Researcher: The target is a DUF1905 domain-containing protein from Pseudomonadota: MLDETFRAKVWTQESTGAWHFVTLPANLSKRIRTLTAGQLKPFGSFRVKARTGLTRWETSLFHDSKRDAFLLPVKADVRRKEKIKIGDAIEVSVSFDLPG

The starting binder is an antibody Fv: VH: DVQLQESGPSLVKPSQTLSLTCSVTGDSVSRYSWSWIRKFPGNRLEYMGYVSAGGSTVYNPSLKSRISITRDTSKNQYYLDLNSVTTEDTATYYCANMDFDYWGQGTLVTVSA VL: DIVLTQSPATLSVTPGNSVSLSCRASQSVDFMLHWYQQKSHESPRLLIKFVTISLSGIPSRFSGSGSGTDFTLSINSVETEDFGMYFCQQSLSDHLTFGGGTKLEIK

Folding the sequences together gives this model.
Amino acid sequence: MLDETFRAKVWTQESTGAWHFVTLPANLSKRIRTLTAGQLKPFGSFRVKARTGLTRWETSLFHDSKRDAFLLPVKADVRRKEKIKIGDAIEVSVSFDLPG
Amino acid sequence: DVQLQESGPSLVKPSQTLSLTCSVTGDSVSRYSWSWIRKFPGNRLEYMGYVSAGGSTVYNPSLKSRISITRDTSKNQYYLDLNSVTTEDTATYYCANMDFDYWGQGTLVTVSA
Amino acid sequence: DIVLTQSPATLSVTPGNSVSLSCRASQSVDFMLHWYQQKSHESPRLLIKFVTISLSGIPSRFSGSGSGTDFTLSINSVETEDFGMYFCQQSLSDHLTFGGGTKLEIK
């Protein structure tokens, strides 16, 4: 079981973007890539449980080779409940079971 | 930059095994996942499966009884074997990397008596 | 299987006009939806991954939107090099699937 907490700014690809993301820190991304290297799916994704503030959600991390880091989607209902906007720095926890 | 290239026979007879090689340069087949995809006449794409960095495989359920994806890390290659082919397996076969930003050129394989 | 239904099957457009291509999933695929372009005699080219994230070198006139089951690829001011096939693909399940494609052709 991995359970890690980090701070990151919320961003989107487009000015009206429907999807918001945080980028995991480089050192955490490298560690996760090493721990999951044997089972990364196509598009470099795997399922995680996420938490910010009082809100939990299930989603996937995915590896972005351009950034050499993992990205985490922050769903619209999570943003509404936690009053999160583009540019905000948030504290996020991710957890997943290690295989074997 | 990563490059992928498919190779193998262009003609296979029904009931035989279709065997293809994907040769990779610029990255290692021992890392990430590596996929096979095919395109049928009429522009239909079908995902066939992948081999993971750990060597495990995941296959399209409709092909599961006939497909094998393997690799040789010393040659930096991975392979597709499709058993018991029929004319319905005629397609252009592609290999692709984990992020699908690099694809081979594709190789047309015709299954004909 | 998660079925992706693309519409229209064929879209005729005069260069300079804008178009939207639809992809609908039989069940939610969350944000795990990707778009490809394939021109005659070429390999598929990944344009957009995870609904909205453009790959390096993709013209800004291409953009993606949607969530859950309904997704759209938009091409603002279509250029002559944009004609060809467009496919959506989901990667939520271990059995990845493609849509049937939309052919974008000159009007």
């Amino acid at each position: 079981m991995l359970d890690e907490t980090f701070r990151a700014k919320v961003w989107t690809q487009e000015s009206t973007g429907a999807w918001h993301f945080v980028t995991l820190p480089a050192n955490l991304s490298k560690r996760i890539r090493t721990l999951t290297a044997g089972q990364l799916k196509p598009f470099g994704s795997f399922r995680v449980k996420a938490r910010t503030g009082l809100t939990r959600w299930e989603t996937s991390l995915f590896h972005d080779s351009k950034r050499d880091a993992f990205l985490l989607p922050v769903k619209a209902d999570v943003r509404r409940k936690e009053k999160i906007k583009i540019g905000d720095a948030i504290e996020v926890s991710v957890s997943f079971d290690l295989p074997g | 930059d990563v490059q992928l290239q498919e190779s193998g026979p262009s003609l296979v007879k029904p009931s035989q095994t279709l065997s293809l090689t994907c040769s990779v340069t610029g990255d290692s087949v021992s890392r990430y996942s590596w996929s096979w995809i095919r395109k049928f006449p009429g522009n239909r794409l079908e995902y066939m499966g992948y081999v993971s960095a750990g060597g495990s495989t995941v296959y399209n359920p409709s092909l599961k009884s006939r497909i094998s994806i393997t690799r040789d890390t010393s040659k930096n290659q991975y392979y597709l074997d499709l058993n018991s082919v029929t004319t319905e397996d005629t397609a252009t076969y592609y290999c692709a990397n984990m992020d699908f930003d690099y694809w081979g050129q594709g190789t047309l394989v015709t299954v004909s008596a | 299987d998660i079925v992706l239904t693309q519409s229209p099957a064929t879209l005729s457009v005069t260069p300079g006009n804008s178009v939207s291509l639809s992809c609908r999933a039989s069940q939610s695929v969350d944000f795990m939806l990707h778009w490809y372009q394939q021109k005659s005699h070429e390999s598929p080219r990944l344009l957009i991954k995870f609904v909205t994230i453009s790959l390096s070198g993709i013209p800004s006139r291409f953009s993606g939107s949607g969530s859950g089951t309904d997704f759209t690829l938009s091409i603002n001011s279509v250029e002559t090099e944009d004609f060809g096939m467009y496919f959506c693909q989901q990667s939520l399940s271990d059995h990845l699937t493609f849509g049937g494609g939309t052919k974008l052709e000159i009007k």

Where do they meet?

Modeller: The structures and changes in binding described here are all predictions, with nothing measured. Numbering is sequential along each chain. Antibody residues are labelled heavy or light, and all others belong to the target.

The site centres on a target loop carrying Pro42 and Phe43. Heavy Tyr50, heavy Met98 and light Leu96 meet the proline, light Phe50 meets the phenylalanine, and heavy Phe100 touches both. Nearby, light Phe31, light Val51 and light Ile53 cover an aromatic patch of Trp19, Phe21 and Phe62. Salt bridges join light Lys49 to Asp64 and light Asp94 to Lys41.

Researcher: With that design as the baseline, what does heavy Met98Glu + heavy Asp99Glu do?

Modeller: Computed binding goes up, and this mutant becomes the baseline. Heavy Glu98 gives up methionine's contacts with Leu40 and Pro42, keeps the backbone hydrogen bond to Phe43, and forms a salt bridge with Arg33. Heavy Glu99, one carbon longer than aspartate, still bonds to Ser65 and also reaches its backbone and His63. Heavy Tyr32 gains contact with Arg33 too. Better polar pairing probably explains the gain, though neither mutation is isolated.

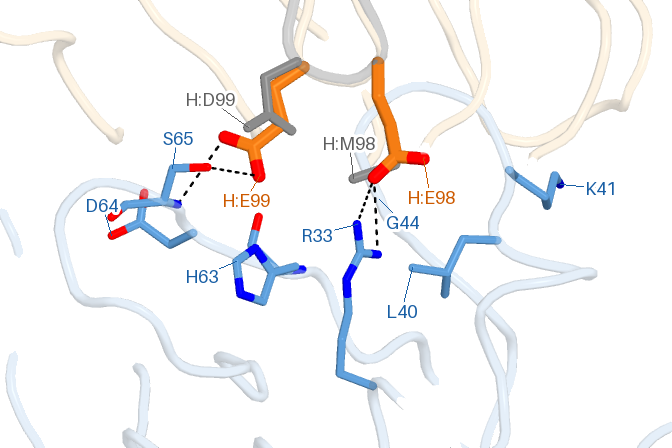
Heavy Met98Glu + heavy Asp99Glu near Arg33, His63 and Ser65, with old side chains gray, new ones orange and target residues blue. Each close-up shows one of several predicted models, with close polar atoms joined by dashes; the text counts only contacts that most of the models share.

Researcher: What about heavy Arg31Thr + heavy Tyr32Lys + heavy Ser33Thr + light His95Asn?

Modeller: This mutant is predicted to bind more tightly, so all four mutations join the baseline. Heavy Arg31 only grazes Arg33, whereas heavy Thr31 hydrogen-bonds to it through the backbone. Heavy Thr33 turns serine's marginal contacts into a bond to the Leu40 backbone and packing against Pro42, plausibly because it offers both a hydroxyl and a methyl. Heavy Lys32 lies against Arg33 as tyrosine does, despite the like charge. Light position 95 makes no lasting contact either way.

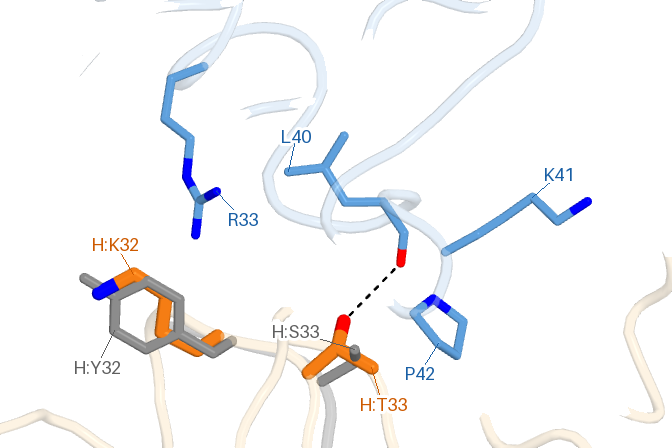
Heavy Ser33Thr + heavy Tyr32Lys beside Arg33, Leu40 and Pro42.

Researcher: How does heavy Thr33Ser + light Ser54Arg + light Ser56Trp + light Leu92Phe compare?

Modeller: It ranks about the same, and the baseline stays. Heavy Ser33 loses threonine's hold on Leu40 and Pro42, and light position 92 loses a backbone bond to Lys41. Light Arg54 gains contact with Gln13 and a salt bridge to Glu14, while light Trp56, like serine, only brushes Lys66. Gains and losses may cancel.

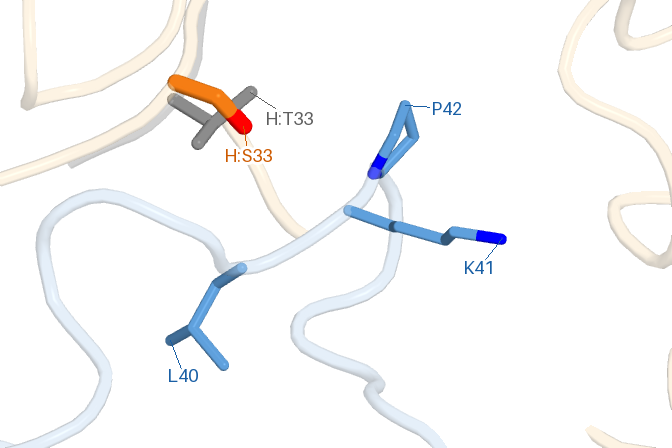
Heavy Thr33Ser with Leu40, Lys41 and Pro42.

Researcher: And heavy Lys32Gly + heavy Phe100Tyr?

Modeller: The pair is expected to hurt. Glycine removes the side chain resting against Arg33, while heavy Tyr100 keeps the ring contacts with Pro42 and Phe43. Elsewhere, heavy Thr33 loses Leu40 and Pro42, and light Leu96 loses Phe43, although heavy Glu98 gains Leu40. Either a looser backbone or the added hydroxyl could be disturbing the fit.

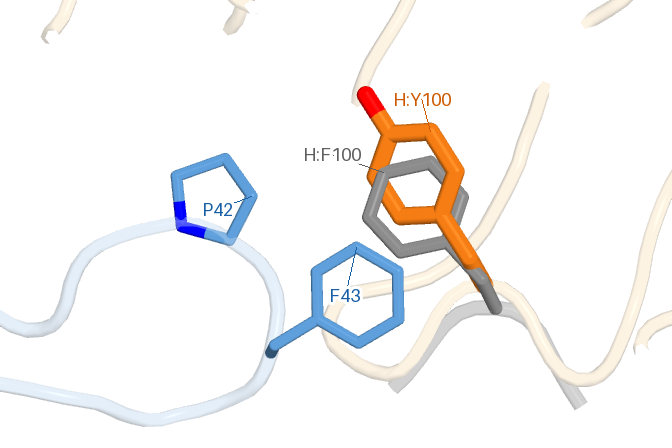
Heavy Phe100Tyr beside Pro42 and Phe43.

Researcher: What happens with heavy Ser56Thr + heavy Glu99Asp?

Modeller: Computed binding goes down. Heavy Asp99 keeps a bond to Ser65 but no longer reaches its backbone or His63. Heavy position 56 loses only a faint contact with Gly38. Since the charge is unchanged, the shorter reach of aspartate seems the likelier cause.

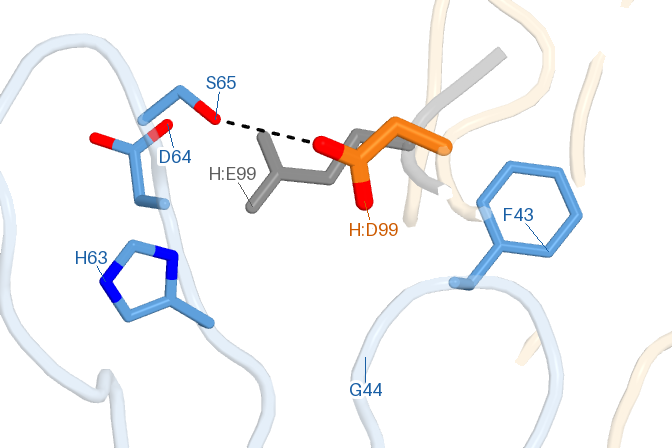
Heavy Glu99Asp near His63, Asp64 and Ser65.

Researcher: How about heavy Thr33Ala + heavy Tyr50Phe + light Val51Leu + light Ile53Leu?

Modeller: That is expected to be a weaker binder. Alanine has no hydroxyl for the Leu40 backbone and also loses Pro42. Heavy Phe50 still meets Pro42, light Leu51 still meets Trp19, and light Leu53 adds Trp11 and Gln13 to its aromatic partners. However, the backbone bond from light Gly66 to Trp19 disappears, as do the contacts of light Leu46 with Phe43 and heavy Glu98 with Gly44. The extra packing apparently cannot repay these losses.

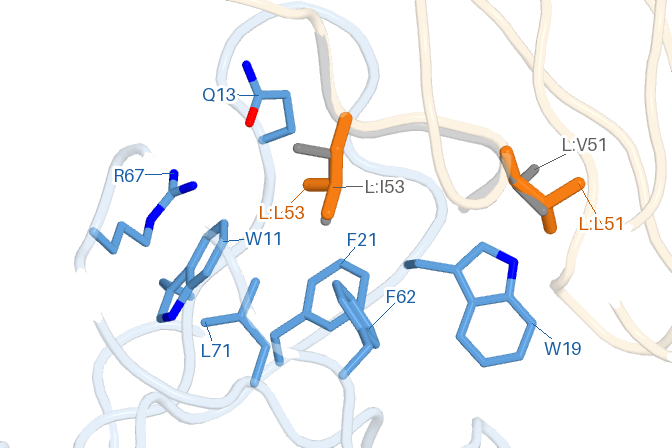
Light Ile53Leu + light Val51Leu among Trp11, Trp19, Phe21 and Phe62.

Researcher: What follows from heavy Glu98Val + light Phe50Thr?

Modeller: The mutant is predicted to bind far more weakly. Heavy Val98 keeps the backbone bond to Phe43 and touches Pro42, but cannot form the Arg33 salt bridge. Light Thr50 reaches only Phe62, where phenylalanine spans both Phe43 and Phe62. Heavy Glu99 also loses its bonds to Ser65, so both polar and aromatic losses probably contribute.

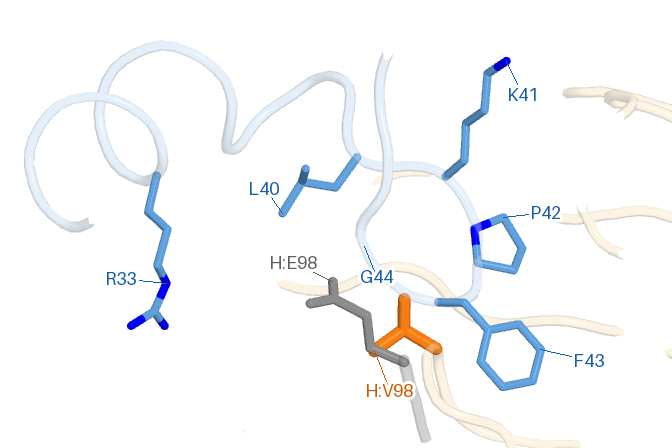
Heavy Glu98Val with Arg33, Pro42 and Phe43.

Researcher: And heavy Glu99Ala + light Thr52Asn?

Modeller: It ranks lower. Alanine forfeits the hydrogen bonds to His63 and Ser65, which seems to outweigh removing a negative charge near Asp64. Light Asn52 keeps threonine's contacts with Ala18 and Trp19. Elsewhere, light Leu92 loses its bond to Lys41 and light Leu96 slips off Phe43.

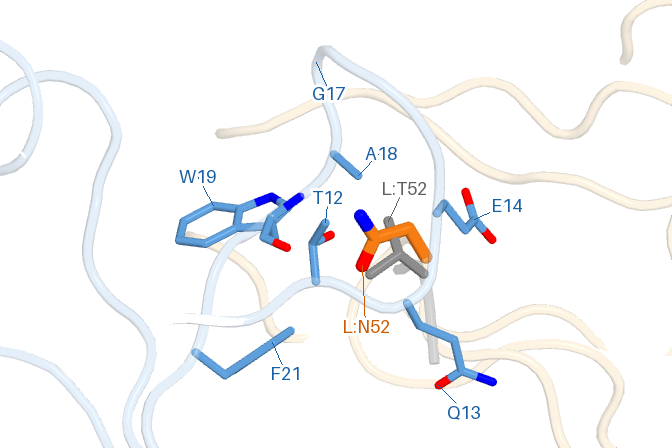
Light Thr52Asn near Ala18 and Trp19.

Researcher: What does light Phe31Trp + light Leu96Ile do?

Modeller: Computed binding goes down sharply. Light Trp31 retains Trp19, Ser60, Phe62 and Pro73 but loses Phe21. Light Ile96 keeps Pro42 but loses Phe43, and the bond from light Leu92 to Lys41 goes too. Both replacements remain hydrophobic, so shape may matter, but these modest contact changes do not fully explain so large a drop.

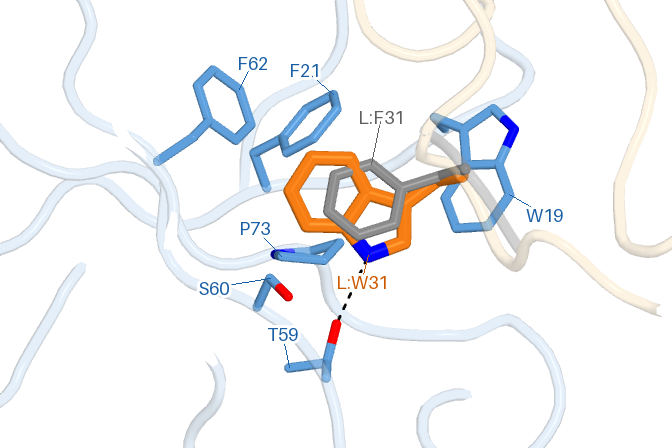
Light Phe31Trp among Trp19, Phe21, Phe62 and Pro73.

Researcher: How does heavy Phe100Tyr + light Leu96Tyr fare?

Modeller: It is predicted to bind more weakly. Heavy Tyr100 still touches Pro42 and Phe43, but light Tyr96 keeps only Pro42, and light Leu92 again loses Lys41. Both mutants carrying heavy Tyr100 rank lower, hinting that a hydroxyl suits this nonpolar spot poorly, though each has a second mutation.

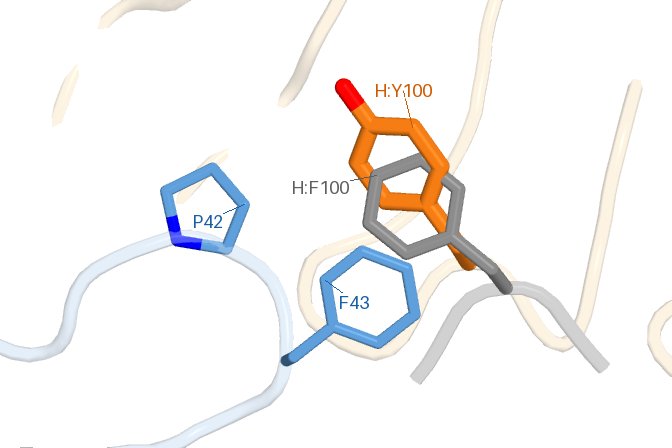
Heavy Phe100Tyr with Pro42 and Phe43.

Researcher: What about heavy Thr33Met + heavy Phe100Leu + light Thr52Tyr + light Leu96Tyr?

Modeller: This one ranks far lower. The antibody cannot be placed reliably on the target, so the new contacts are unknown. Three of the replaced residues touch Pro42 in the baseline, and reshaping them together may spoil its pocket. The fourth, light Thr52, lies against Ala18 and Trp19.

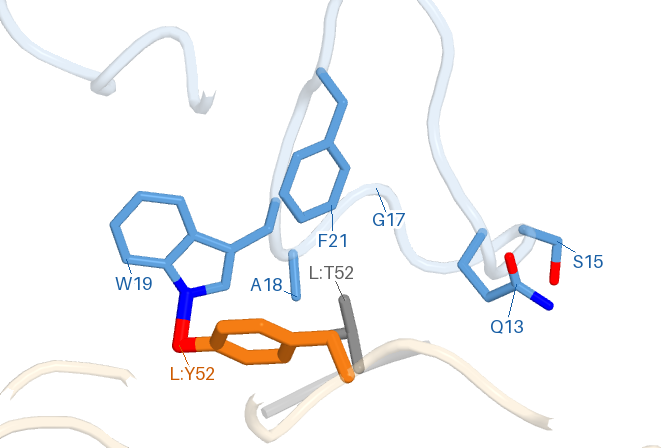
Light Thr52Tyr shown with Ala18, Trp19 and Phe21.

Researcher: And light Phe31Leu + light Ile53Arg?

Modeller: These are expected to hurt a great deal. Light Leu31 loses Ser60 but keeps its other partners. Light Arg53 trades isoleucine's packing against Phe21 and Phe62 for a salt bridge to Asp64, while bringing its positive charge close to Arg67. Heavy Glu99 loses its Ser65 bonds as well. A new salt bridge seems poor compensation for uncovering aromatic surface.

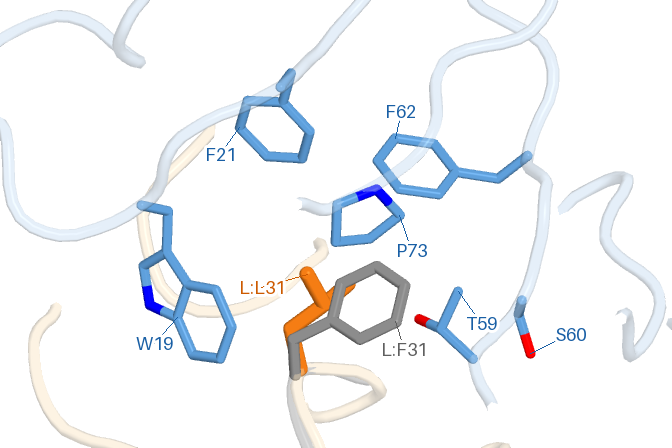
Light Phe31Leu near Trp19, Ser60 and Phe62.

Researcher: What happens with heavy Thr33Ser + light Leu96Val?

Modeller: The expected result is a weaker binder. Heavy Ser33 keeps the Leu40 bond this time but loses Pro42, and the shorter light Val96 no longer reaches Phe43. Light Met32 also loses contact with Ser60. Each mutation removes one carbon, which probably loosens the fit around the central loop.

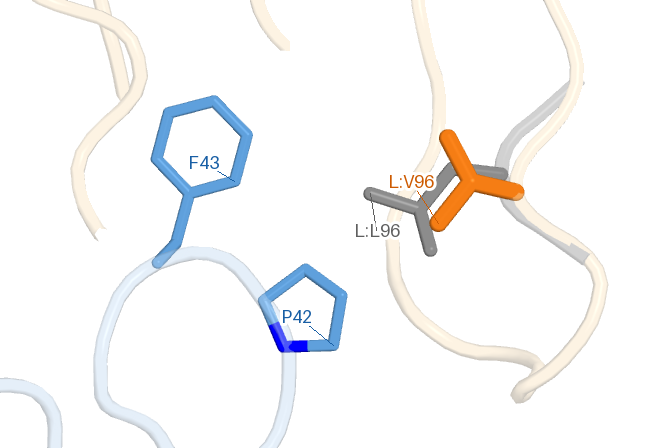
Light Leu96Val beside Pro42 and Phe43.

Researcher: How about heavy Ser52Lys + light Asp30Leu?

Modeller: Computed binding goes down a long way. Heavy Lys52 rests against Gln39, giving up serine's hydrogen bond to the Gly38 backbone. Light Asp30 only skims the target, but Arg47 and Lys75 are among its neighbours, so leucine may remove a useful longer-range attraction. Light Met32 also loses Ser60, and light Leu96 loses Phe43.

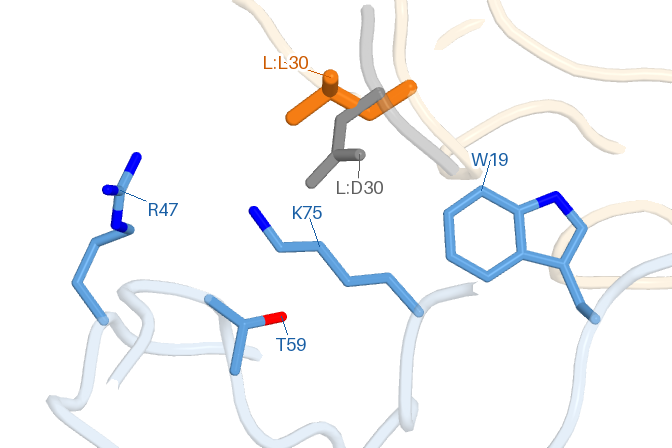
Light Asp30Leu near Trp19, Arg47 and Lys75.

Researcher: What does heavy Ser52Asn + light Leu92Arg do?

Modeller: The pair is expected to help, and both enter the baseline. Heavy Asn52 preserves the hydrogen bond to the Gly38 backbone. Light Arg92 loses leucine's backbone bond to Lys41 and sits near the similarly charged Arg47. These contacts do not explain the improvement, and neither mutation can take the credit alone.

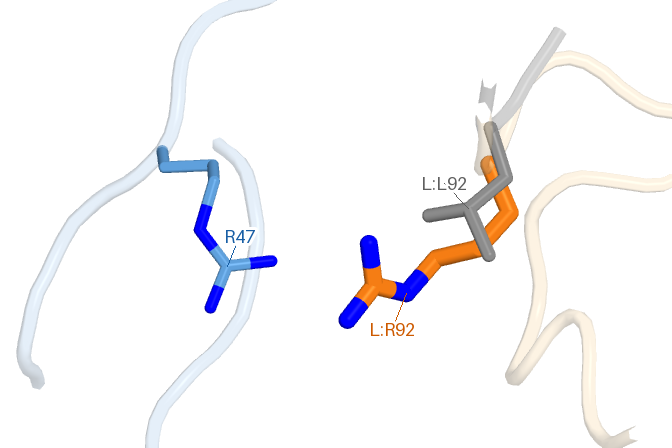
Light Leu92Arg beside Arg47.

Researcher: And heavy Tyr50Thr + heavy Asn52Leu + heavy Ala53Leu + heavy Glu98Leu?

Modeller: That is expected to be a much weaker binder. Heavy Leu52 exchanges the Gly38 bond for contact with Lys41. Heavy Leu98 meets Leu40 and Lys41 but loses the Arg33 salt bridge and the Phe43 backbone bond. Heavy Thr50 still touches Pro42, and heavy Leu53 adds Gly38 to Ala37. Heavy Thr31 and heavy Lys32 also let go of Arg33, and heavy Thr33 of Pro42. Hydrophobic contact appears unable to replace polar pairing here.

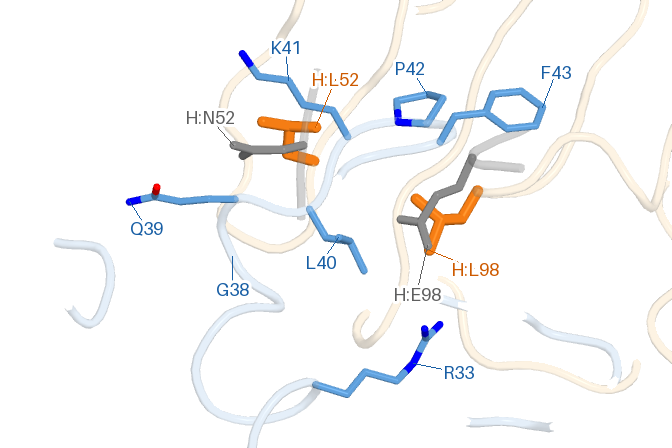
Heavy Glu98Leu + heavy Asn52Leu with Arg33, Gly38, Lys41 and Phe43.

Researcher: Which design is best overall?

Modeller: The one carrying heavy Arg31Thr + Tyr32Lys + Ser33Thr + Ser52Asn + Met98Glu + Asp99Glu and light Leu92Arg + His95Asn. It ranks far higher than the start, and its interface is predicted with confidence.

Its sequence is: VH: DVQLQESGPSLVKPSQTLSLTCSVTGDSVSTKTWSWIRKFPGNRLEYMGYVNAGGSTVYNPSLKSRISITRDTSKNQYYLDLNSVTTEDTATYYCANEEFDYWGQGTLVTVSA VL: DIVLTQSPATLSVTPGNSVSLSCRASQSVDFMLHWYQQKSHESPRLLIKFVTISLSGIPSRFSGSGSGTDFTLSINSVETEDFGMYFCQQSRSDNLTFGGGTKLEIK

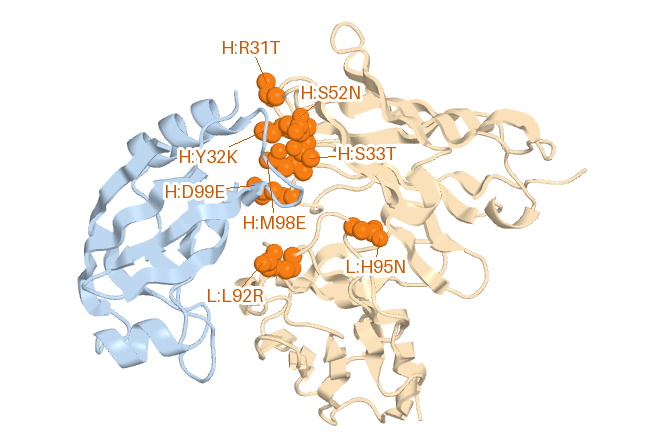
The whole final complex, with the target pale blue, the binder pale orange and side chains that differ from the start as orange spheres.

Researcher: So what does this target want from a binder?

Modeller: The mutations come in groups, so preferences at single positions are inferences. On the heavy chain, the predictions favor polar side chains with suitable reach: glutamate at heavy 98 for Arg33, glutamate at heavy 99 for His63 and Ser65, threonine at heavy 33 for Leu40 and Pro42, and a small hydrogen-bond donor at heavy 52 for Gly38.

Around Pro42 and Phe43, they favor closely fitted nonpolar residues, namely heavy Phe100, light Phe50 and light Leu96. Light Phe31 and light Ile53 appear to suit the aromatic patch, and light Asp30 may complement the nearby positive charges.

They disfavor shortening or neutralizing the heavy-chain glutamates, reshaping the pocket around the central loop, putting charge over the aromatic patch, and trading hydrogen bonds to the target's backbone for hydrophobic bulk.